# Shaping a minibinder for a molybdopterin synthase sulfur carrier subunit

The surface this binder covers combines exposed hydrophobic side chains, several arginines, a strand edge and a glycine-rich C-terminal tail. It belongs to the molybdopterin synthase sulfur carrier subunit from Rhodothermales.

Target sequence: MEGEERGGCWIGPAPDAFRGRPSSPFVQASPHVTVRVLLFDVLRREVGASEVTAEVPDGGTAGLLLDQLAEAHAPVARHRPVVRLAVNRRYVPAETPLADGDEVALITPVSGG

Starting binder, 72 residues: MKKVYEAIDEETKDVYRVEYVDEDDEENAKLFIERDGKVILIIEMRKSEIEEFASLNRNYDGNWYLIEEEEQ

Folding the sequences together gives this model.
Amino acid sequence: MEGEERGGCWIGPAPDAFRGRPSSPFVQASPHVTVRVLLFDVLRREVGASEVTAEVPDGGTAGLLLDQLAEAHAPVARHRPVVRLAVNRRYVPAETPLADGDEVALITPVSGG
Amino acid sequence: MKKVYEAIDEETKDVYRVEYVDEDDEENAKLFIERDGKVILIIEMRKSEIEEFASLNRNYDGNWYLIEEEEQ
Repeated sequence: MEGEERGGCWIGPAPDAFRGRPSSPFVQASPHVTVRVLLFDVLRREVGASEVTAEVPDGGTAGLLLDQLAEAHAPVARHRPVVRLAVNRRYVPAETPLADGDEVALITPVSGG
Repeated sequence: MKKVYEAIDEETKDVYRVEYVDEDDEENAKLFIERDGKVILIIEMRKSEIEEFASLNRNYDGNWYLIEEEEQ
């Protein structure tokens, strides 16, 4: 009955059909937030970086970010069930909304060597 | 009683340490990540999140150790 707000956020497995060319200098930038993603232990090793930059749609959550990272990085997808999230040094649920400039740590079990 | 769980990344020697006290409030747990003998990140956690996370670690081929600290 009531509609849901849809401001261009990512919902479900969508193709990149609406991710067209970047806008011209007179058009407002897309409504995305940029976050720093910190990687540790197995993720750091298998992704090959200790930090990556990521963008999520405005209103995106930590869970949405994790889904996008899993699509972009096979190691994240492989470990998805045990990845846990901290935003700005606080362990948070996946529903936690992200803000521009947030620090998001992906925490996984540490594998013994 | 203070509880400490610790794991060491054998490749980098980074140390992951979780500390909490059973009698404290649910919000008084912390995860410390240490590199080269220095704390590089502290994450605030709930005690229930740590116990669940430690259980996952053991099931996922993790090597977390419980290191009990006595009140002495």

Nothing here is measured in a laboratory: the structures are computed, and each effect is judged from the predicted interface. Every step changes the binder and is compared with the running best, which stays in place unless a variant improves on it.

## Step 1

What do D9->E in strand 1 and E44->P in strand 4 do?

Result: The pair is predicted to weaken binding. E9 keeps the salt bridge to target R45, but P44 loses the backbone hydrogen bonds to target R89 and Y91 and the salt bridge to R90. Proline has no backbone NH to donate, making it the likelier culprit.

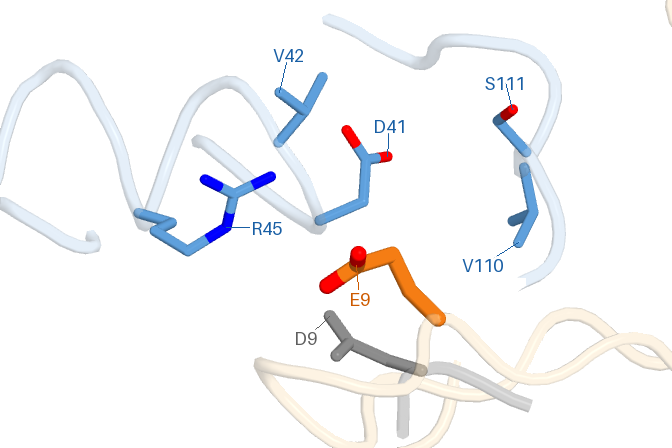
D9->E near target D41, R45 and V110, with the old side chain gray, the new one orange and target residues blue. Only one of the repeated predictions is pictured each time, with dashes for its possible hydrogen bonds; the text counts only contacts that most of the models share.

## Step 2

How does the binder respond to I33->V in strand 3 with D61->I in a loop?

Result: Predicted binding weakens. I61 reaches target P109 and S111, but the shorter V33 lets go of target F40. Uncovering that ring may cost more than the loop gains.

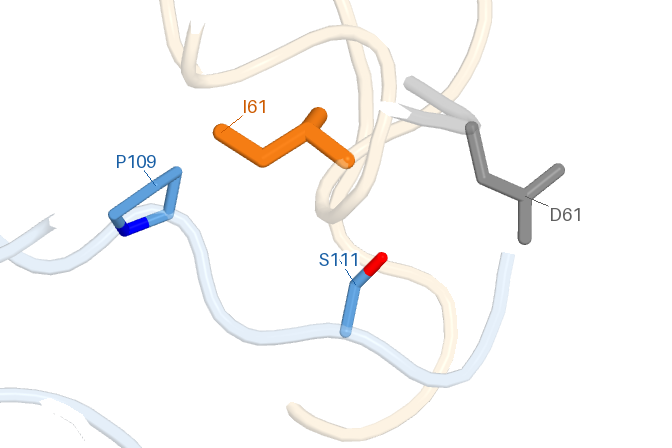
D61->I beside target P109 and S111, with the old binder overlaid on the new pose.

## Step 3

What follows from R35->E in strand 3 and E49->D in helix 1?

Result: Predicted binding is about the same. E35 replaces a like-charge encounter with target R44 by a salt bridge, and D49 still touches target Y91. Binder F53 loses target R84 and T108, perhaps offsetting the better charge match.

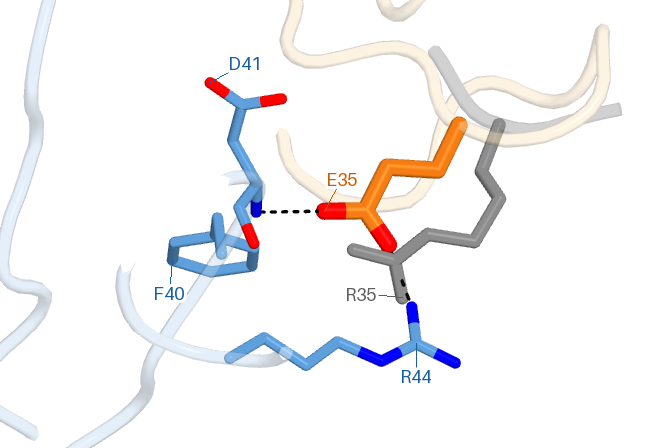
R35->E near target F40, D41 and R44, with the old binder overlaid on the new pose.

## Step 4

Does the loop change E11->T matter on its own?

Result: It leaves predicted binding essentially unchanged. Threonine still rests against target R45 but cannot form glutamate's salt bridge, which therefore appears dispensable.

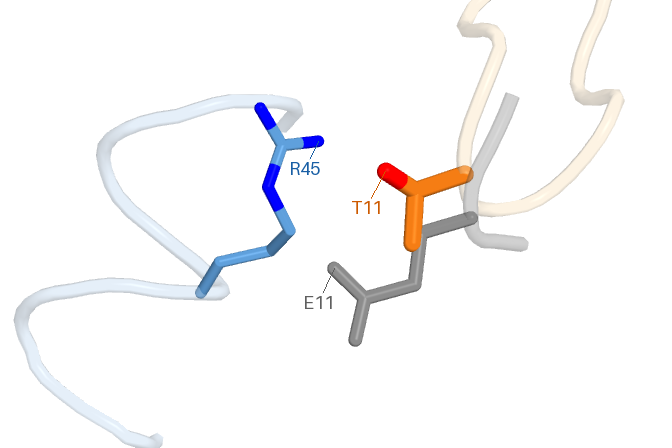
E11->T beside target R45.

## Step 5

What happens with I42->L, I43->M and E44->D together in strand 4?

Result: They are predicted to weaken binding greatly, and the model cannot place the binder reliably. Previously, I43 sat among target A86, R90, Y91 and I107, while E44 paired with the target's strand edge. Losing β-branched residues and shortening the acid may disturb that pairing, but no single change can be blamed.

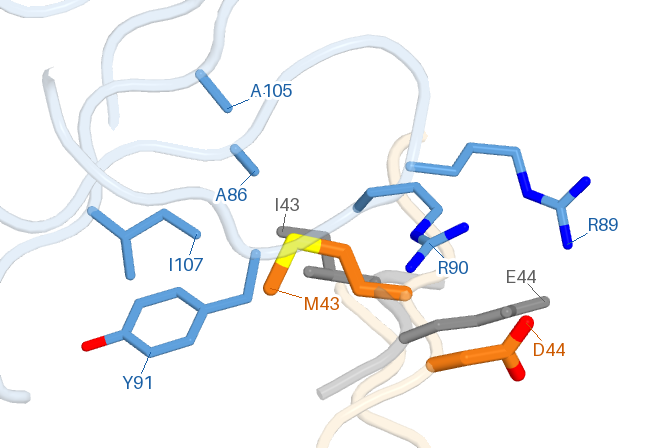
I43->M and E44->D with target A86, R89, R90, Y91 and I107.

## Step 6

What about D9->S in strand 1 with E11->L in the following loop?

Result: The pair is predicted to strengthen binding and becomes the running best. Both salt bridges to target R45 go. Instead, S9 hydrogen-bonds to target D41, while L11 nestles against target V42 and S111 and bonds to R45 through backbone. Binder E10 gains backbone pairing with target S111, suggesting that the loop now fits the tail better.

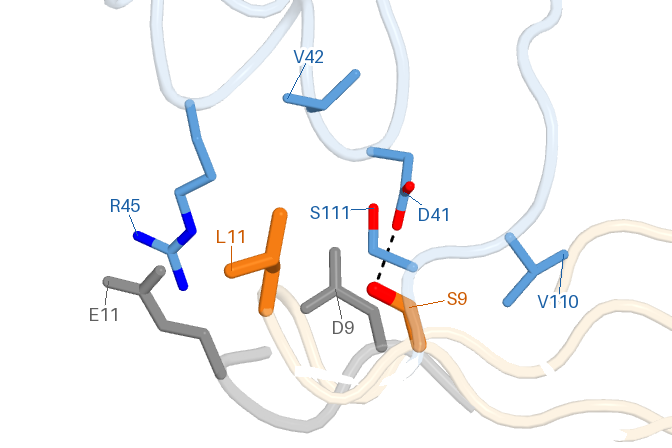
E11->L and D9->S among target D41, V42, R45, V110 and S111.

## Step 7

What comes of shortening two side chains, with I43->V in strand 4 and E49->D in helix 1?

Result: There is no clear shift in predicted binding. V43 loses target I107 but keeps A86, R90 and Y91, and D49 stays against Y91. Valine is also β-branched, which may preserve the strand's shape.

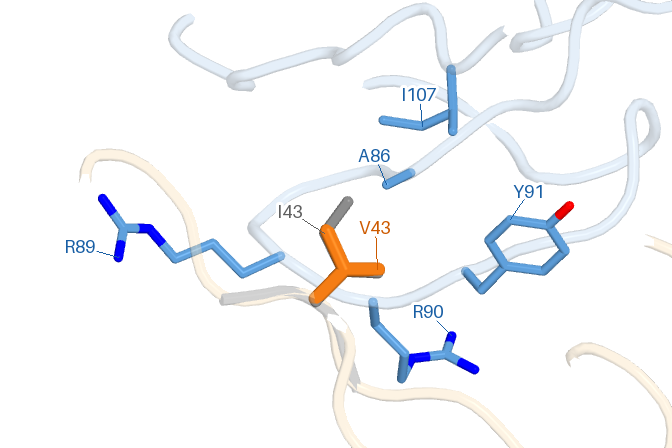
I43->V among target A86, R89, R90, Y91 and I107.

## Step 8

How does S9->L in strand 1 fare alone?

Result: This change is predicted to weaken binding. Leucine cannot make serine's hydrogen bond to target D41 and only grazes V110. Binder E10 loses target S111 and G112, and binder L11 loses V42, so serine seems to help position the whole loop.

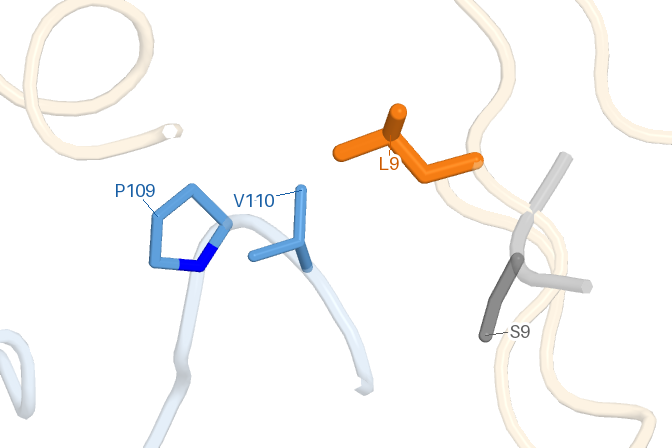
S9->L near target P109 and V110, with the old binder overlaid on the new pose.

## Step 9

What do E10->K in the loop, I42->V in strand 4 and E49->D in helix 1 add up to?

Result: Predicted binding holds level. K10 keeps the backbone pairing with target S111 and the contact with G112 and G113, which plausibly explains why reversing its charge is tolerated. V42 still only brushes target R89, and D49 retains target Y91.

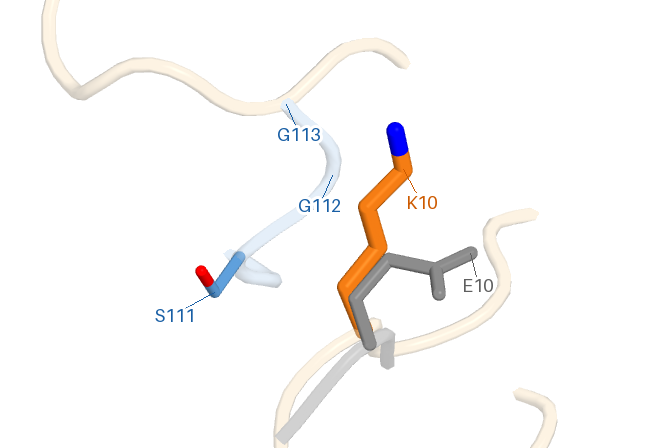
E10->K beside target S111, G112 and G113.

## Step 10

Where do L31->I and R35->L in strand 3, with Y60->I in a loop, take the design?

Result: Together they are predicted to weaken binding. I31 loses a faint contact with target I107, and L35 removes a like charge near target R44 but hardly engages it. I60 touches target P109 and V110, yet gives up V82 and the hydrogen bonds to H79 and G112. Binder E10 also unpairs from target S111, so a looser hold on the tail may contribute.

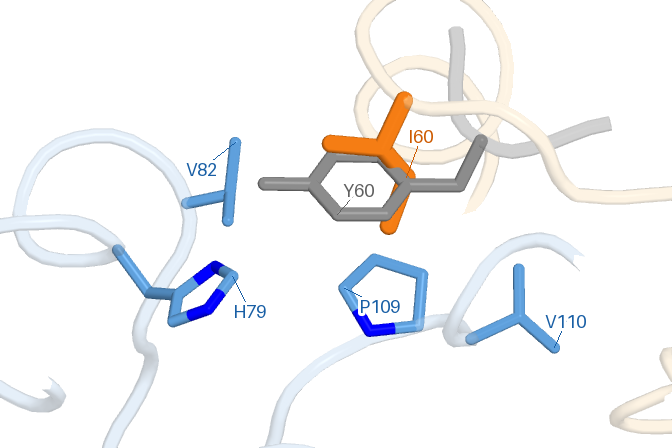
Y60->I near target H79, V82, P109 and V110.

## Step 11

What is the effect of the single loop change G62->V?

Result: It is predicted to strengthen binding and is carried forward. Glycine only skimmed target V110 and G112, whereas valine settles against V110. That hydrophobic contact probably accounts for the gain, which comes even though binder Y60 loses its hydrogen bond to target H79.

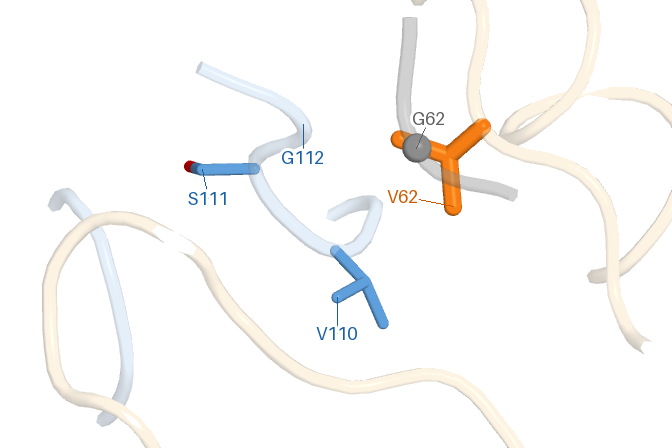
G62->V beside target V110, S111 and G112.

## Step 12

How do the loop changes L11->Q and Y60->F combine with E27->D in strand 3?

Result: The model predicts weaker binding. Q11 hydrogen-bonds to target R45 but leaves V42, the shorter D27 loses the salt bridge to target R90, and F60 keeps target P109 but not V82. Any of these losses could matter.

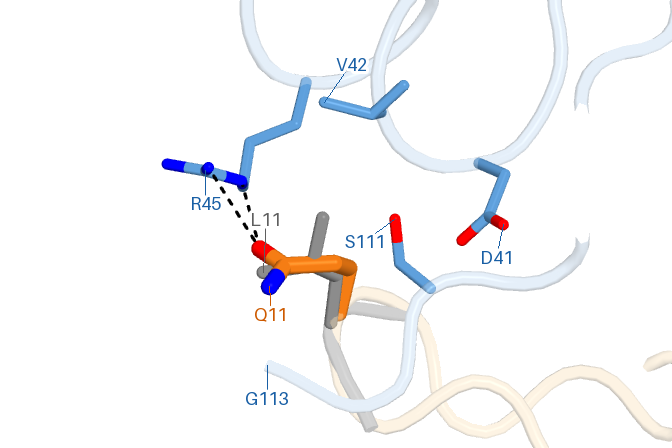
L11->Q among target D41, V42, R45, S111 and G113.

## Step 13

What happens when R35->E in strand 3 comes with D25->G in a loop?

Result: Binding is predicted to strengthen, and both changes are kept. E35 again turns a like-charge encounter with target R44 into a salt bridge, while position 25 has no lasting target contact before or after. The charge match is an appealing explanation, but R35->E brought no net gain in step 3, so the glycine or the altered background may contribute.

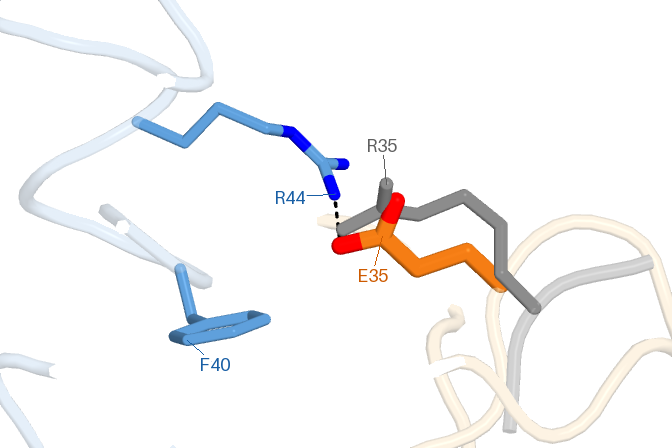
R35->E near target F40 and R44.

## Step 14

What do I40->K and I43->V in strand 4 do alongside E52->D in helix 1?

Result: The trio is predicted to strengthen binding and joins the running best. K40 leaves target F40 and lies near the like-charged target R36, while binder Y16 and I42 take over on F40. V43 keeps isoleucine's partners and adds target R89. D52 retains the salt bridge to target R84 but loses a hydrogen bond to Y91. Repacking around F40 may help, though these mixed contacts do not clearly explain the gain.

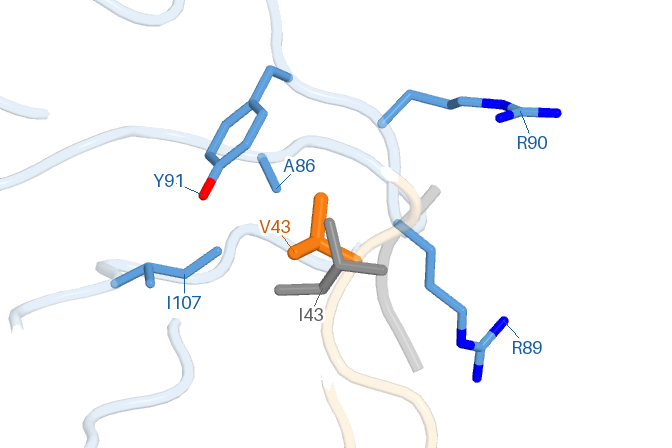
I43->V with target A86, R89, R90, Y91 and I107.

## Step 15

What if S9->L in strand 1 is paired with E44->Y in strand 4?

Result: The pair is predicted to weaken binding sharply. The binder shifts on the target, L9 loses the bond to target D41, and binder E10 leaves the tail. Y44 pairs with the backbone of target R89 and Y91 but forfeits the salt bridge to R90. S9->L was already unfavorable alone, and tyrosine may compound it.

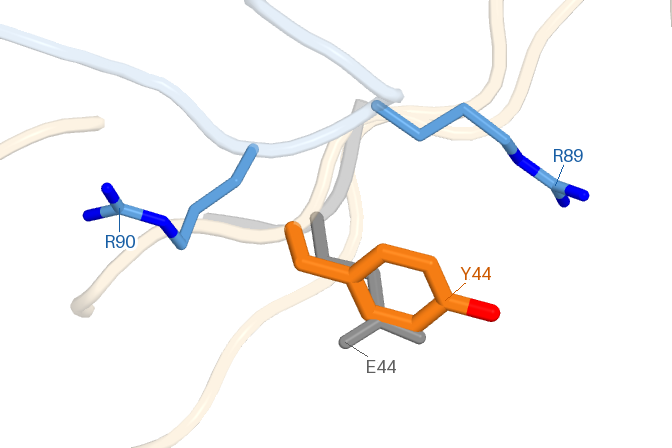
E44->Y beside target R89 and R90.

## Step 16

How does the design take E44->D in strand 4 with E49->K and L56->R in helix 1?

Result: Weaker binding is predicted. D44 keeps its backbone bond to target R89 but loses the salt bridge to R90, and K49 still touches target Y91. R56 gives up target V82 and puts a positive charge beside target R84. Extra positive charge probably suits this arginine-rich face poorly.

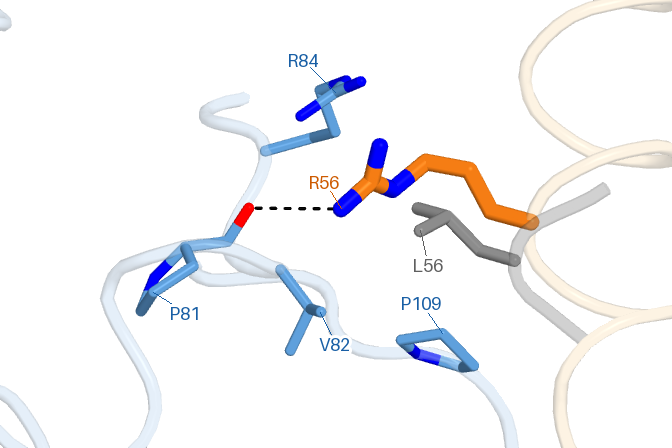
L56->R near target P81, V82, R84 and P109.

## Step 17

What comes of L41->W in strand 4 and E49->M in helix 1?

Result: These changes are predicted to weaken binding. W41 reaches target L38 and F40 but loses the backbone hydrogen bond to R89, while M49 stays on target Y91. Binder Y16 loses target F40 and D41, suggesting that the large ring disturbs an existing fit.

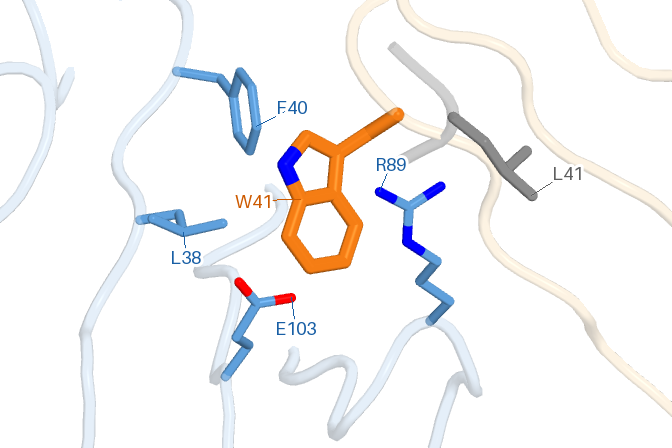
L41->W among target L38, F40, R89 and E103.

## Step 18

What does A29->G in strand 3 do together with E49->D in helix 1?

Result: The combination is predicted to strengthen binding and is adopted. Position 29 stays clear of the target, and D49 touches target Y91 as glutamate did. Elsewhere, binder F53 gains target I107, binder L56 gains target P109, and binder R46 no longer crowds target R90. The binder may sit slightly differently, but the changed residues' own contacts do not explain the outcome.

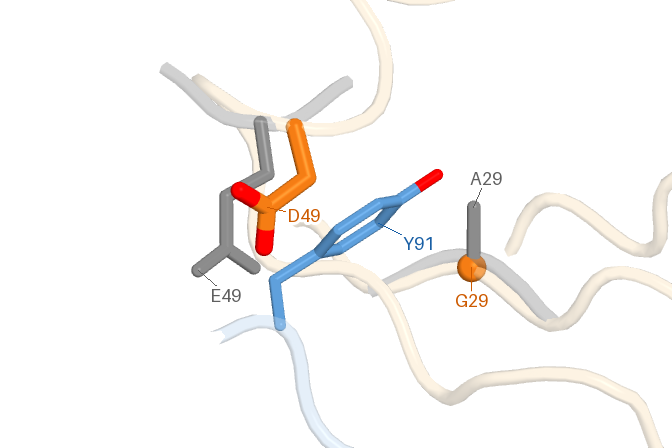
E49->D and A29->G, shown with target Y91.

## Step 19

How do T12->L in a loop and M45->Y in strand 4 fare?

Result: Predicted binding weakens greatly, with no trustworthy placement of the binder. T12 had rested against target D41 and R44, and M45 against target Y91. Either larger side chain might crowd its site, but this step cannot tell which.

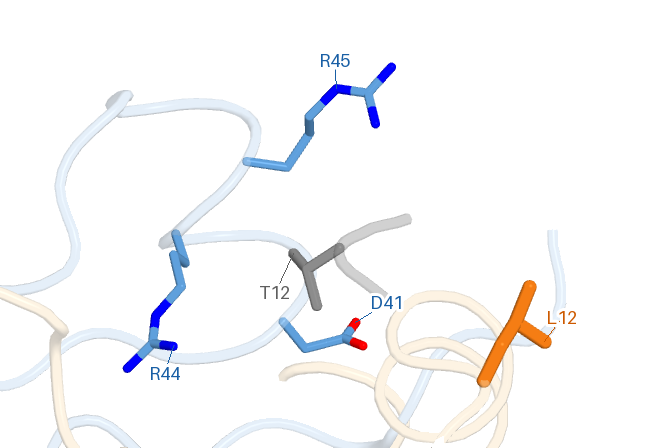
T12->L near target D41, R44 and R45, with the variant overlaid on the earlier design's pose.

## What this target wants

The best design comes from step 18. It is predicted to bind far more strongly than the start, with a confidently modelled interface. It carries D9->S, E11->L, D25->G, A29->G, R35->E, I40->K, I43->V, E49->D, E52->D and G62->V.

Final sequence: MKKVYEAISELTKDVYRVEYVDEDGEENGKLFIEEDGKVKLIVEMRKSDIEDFASLNRNYDVNWYLIEEEEQ

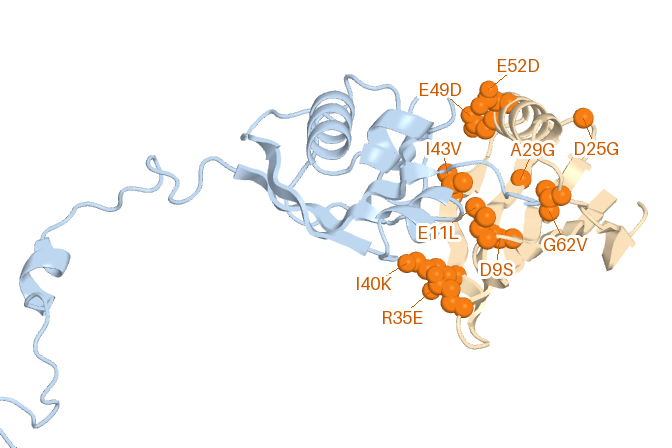
The final complex, with the target pale blue, the binder pale orange and side chains that differ from the start as orange spheres.

The predictions favor a binder that holds both the target's strand edge and its tail. At the edge, binder L41 and E44 make backbone bonds to target R89, with a β-branched residue at 43 and methionine at 45 against target Y91. At the tail, they favor serine at binder position 9 to bond with target D41, leucine at 11 against target V42, and valine at 62 against target V110. Binder position 10 contributes backbone pairing and tolerates either charge.

Between these sites, the favored design covers target F40 with binder Y16, I33 and I42, and covers target V82, I107 and P109 with binder F53, L56 and Y60. Acids at binder positions 14 and 35 meet target R44, and one at 52 meets target R84.

The clearest thing to avoid is leucine at binder position 9. The predictions also disfavor replacing binder E44, placing arginine at 56, or enlarging positions 12, 41 and 45, although those changes were only tried in combination with others.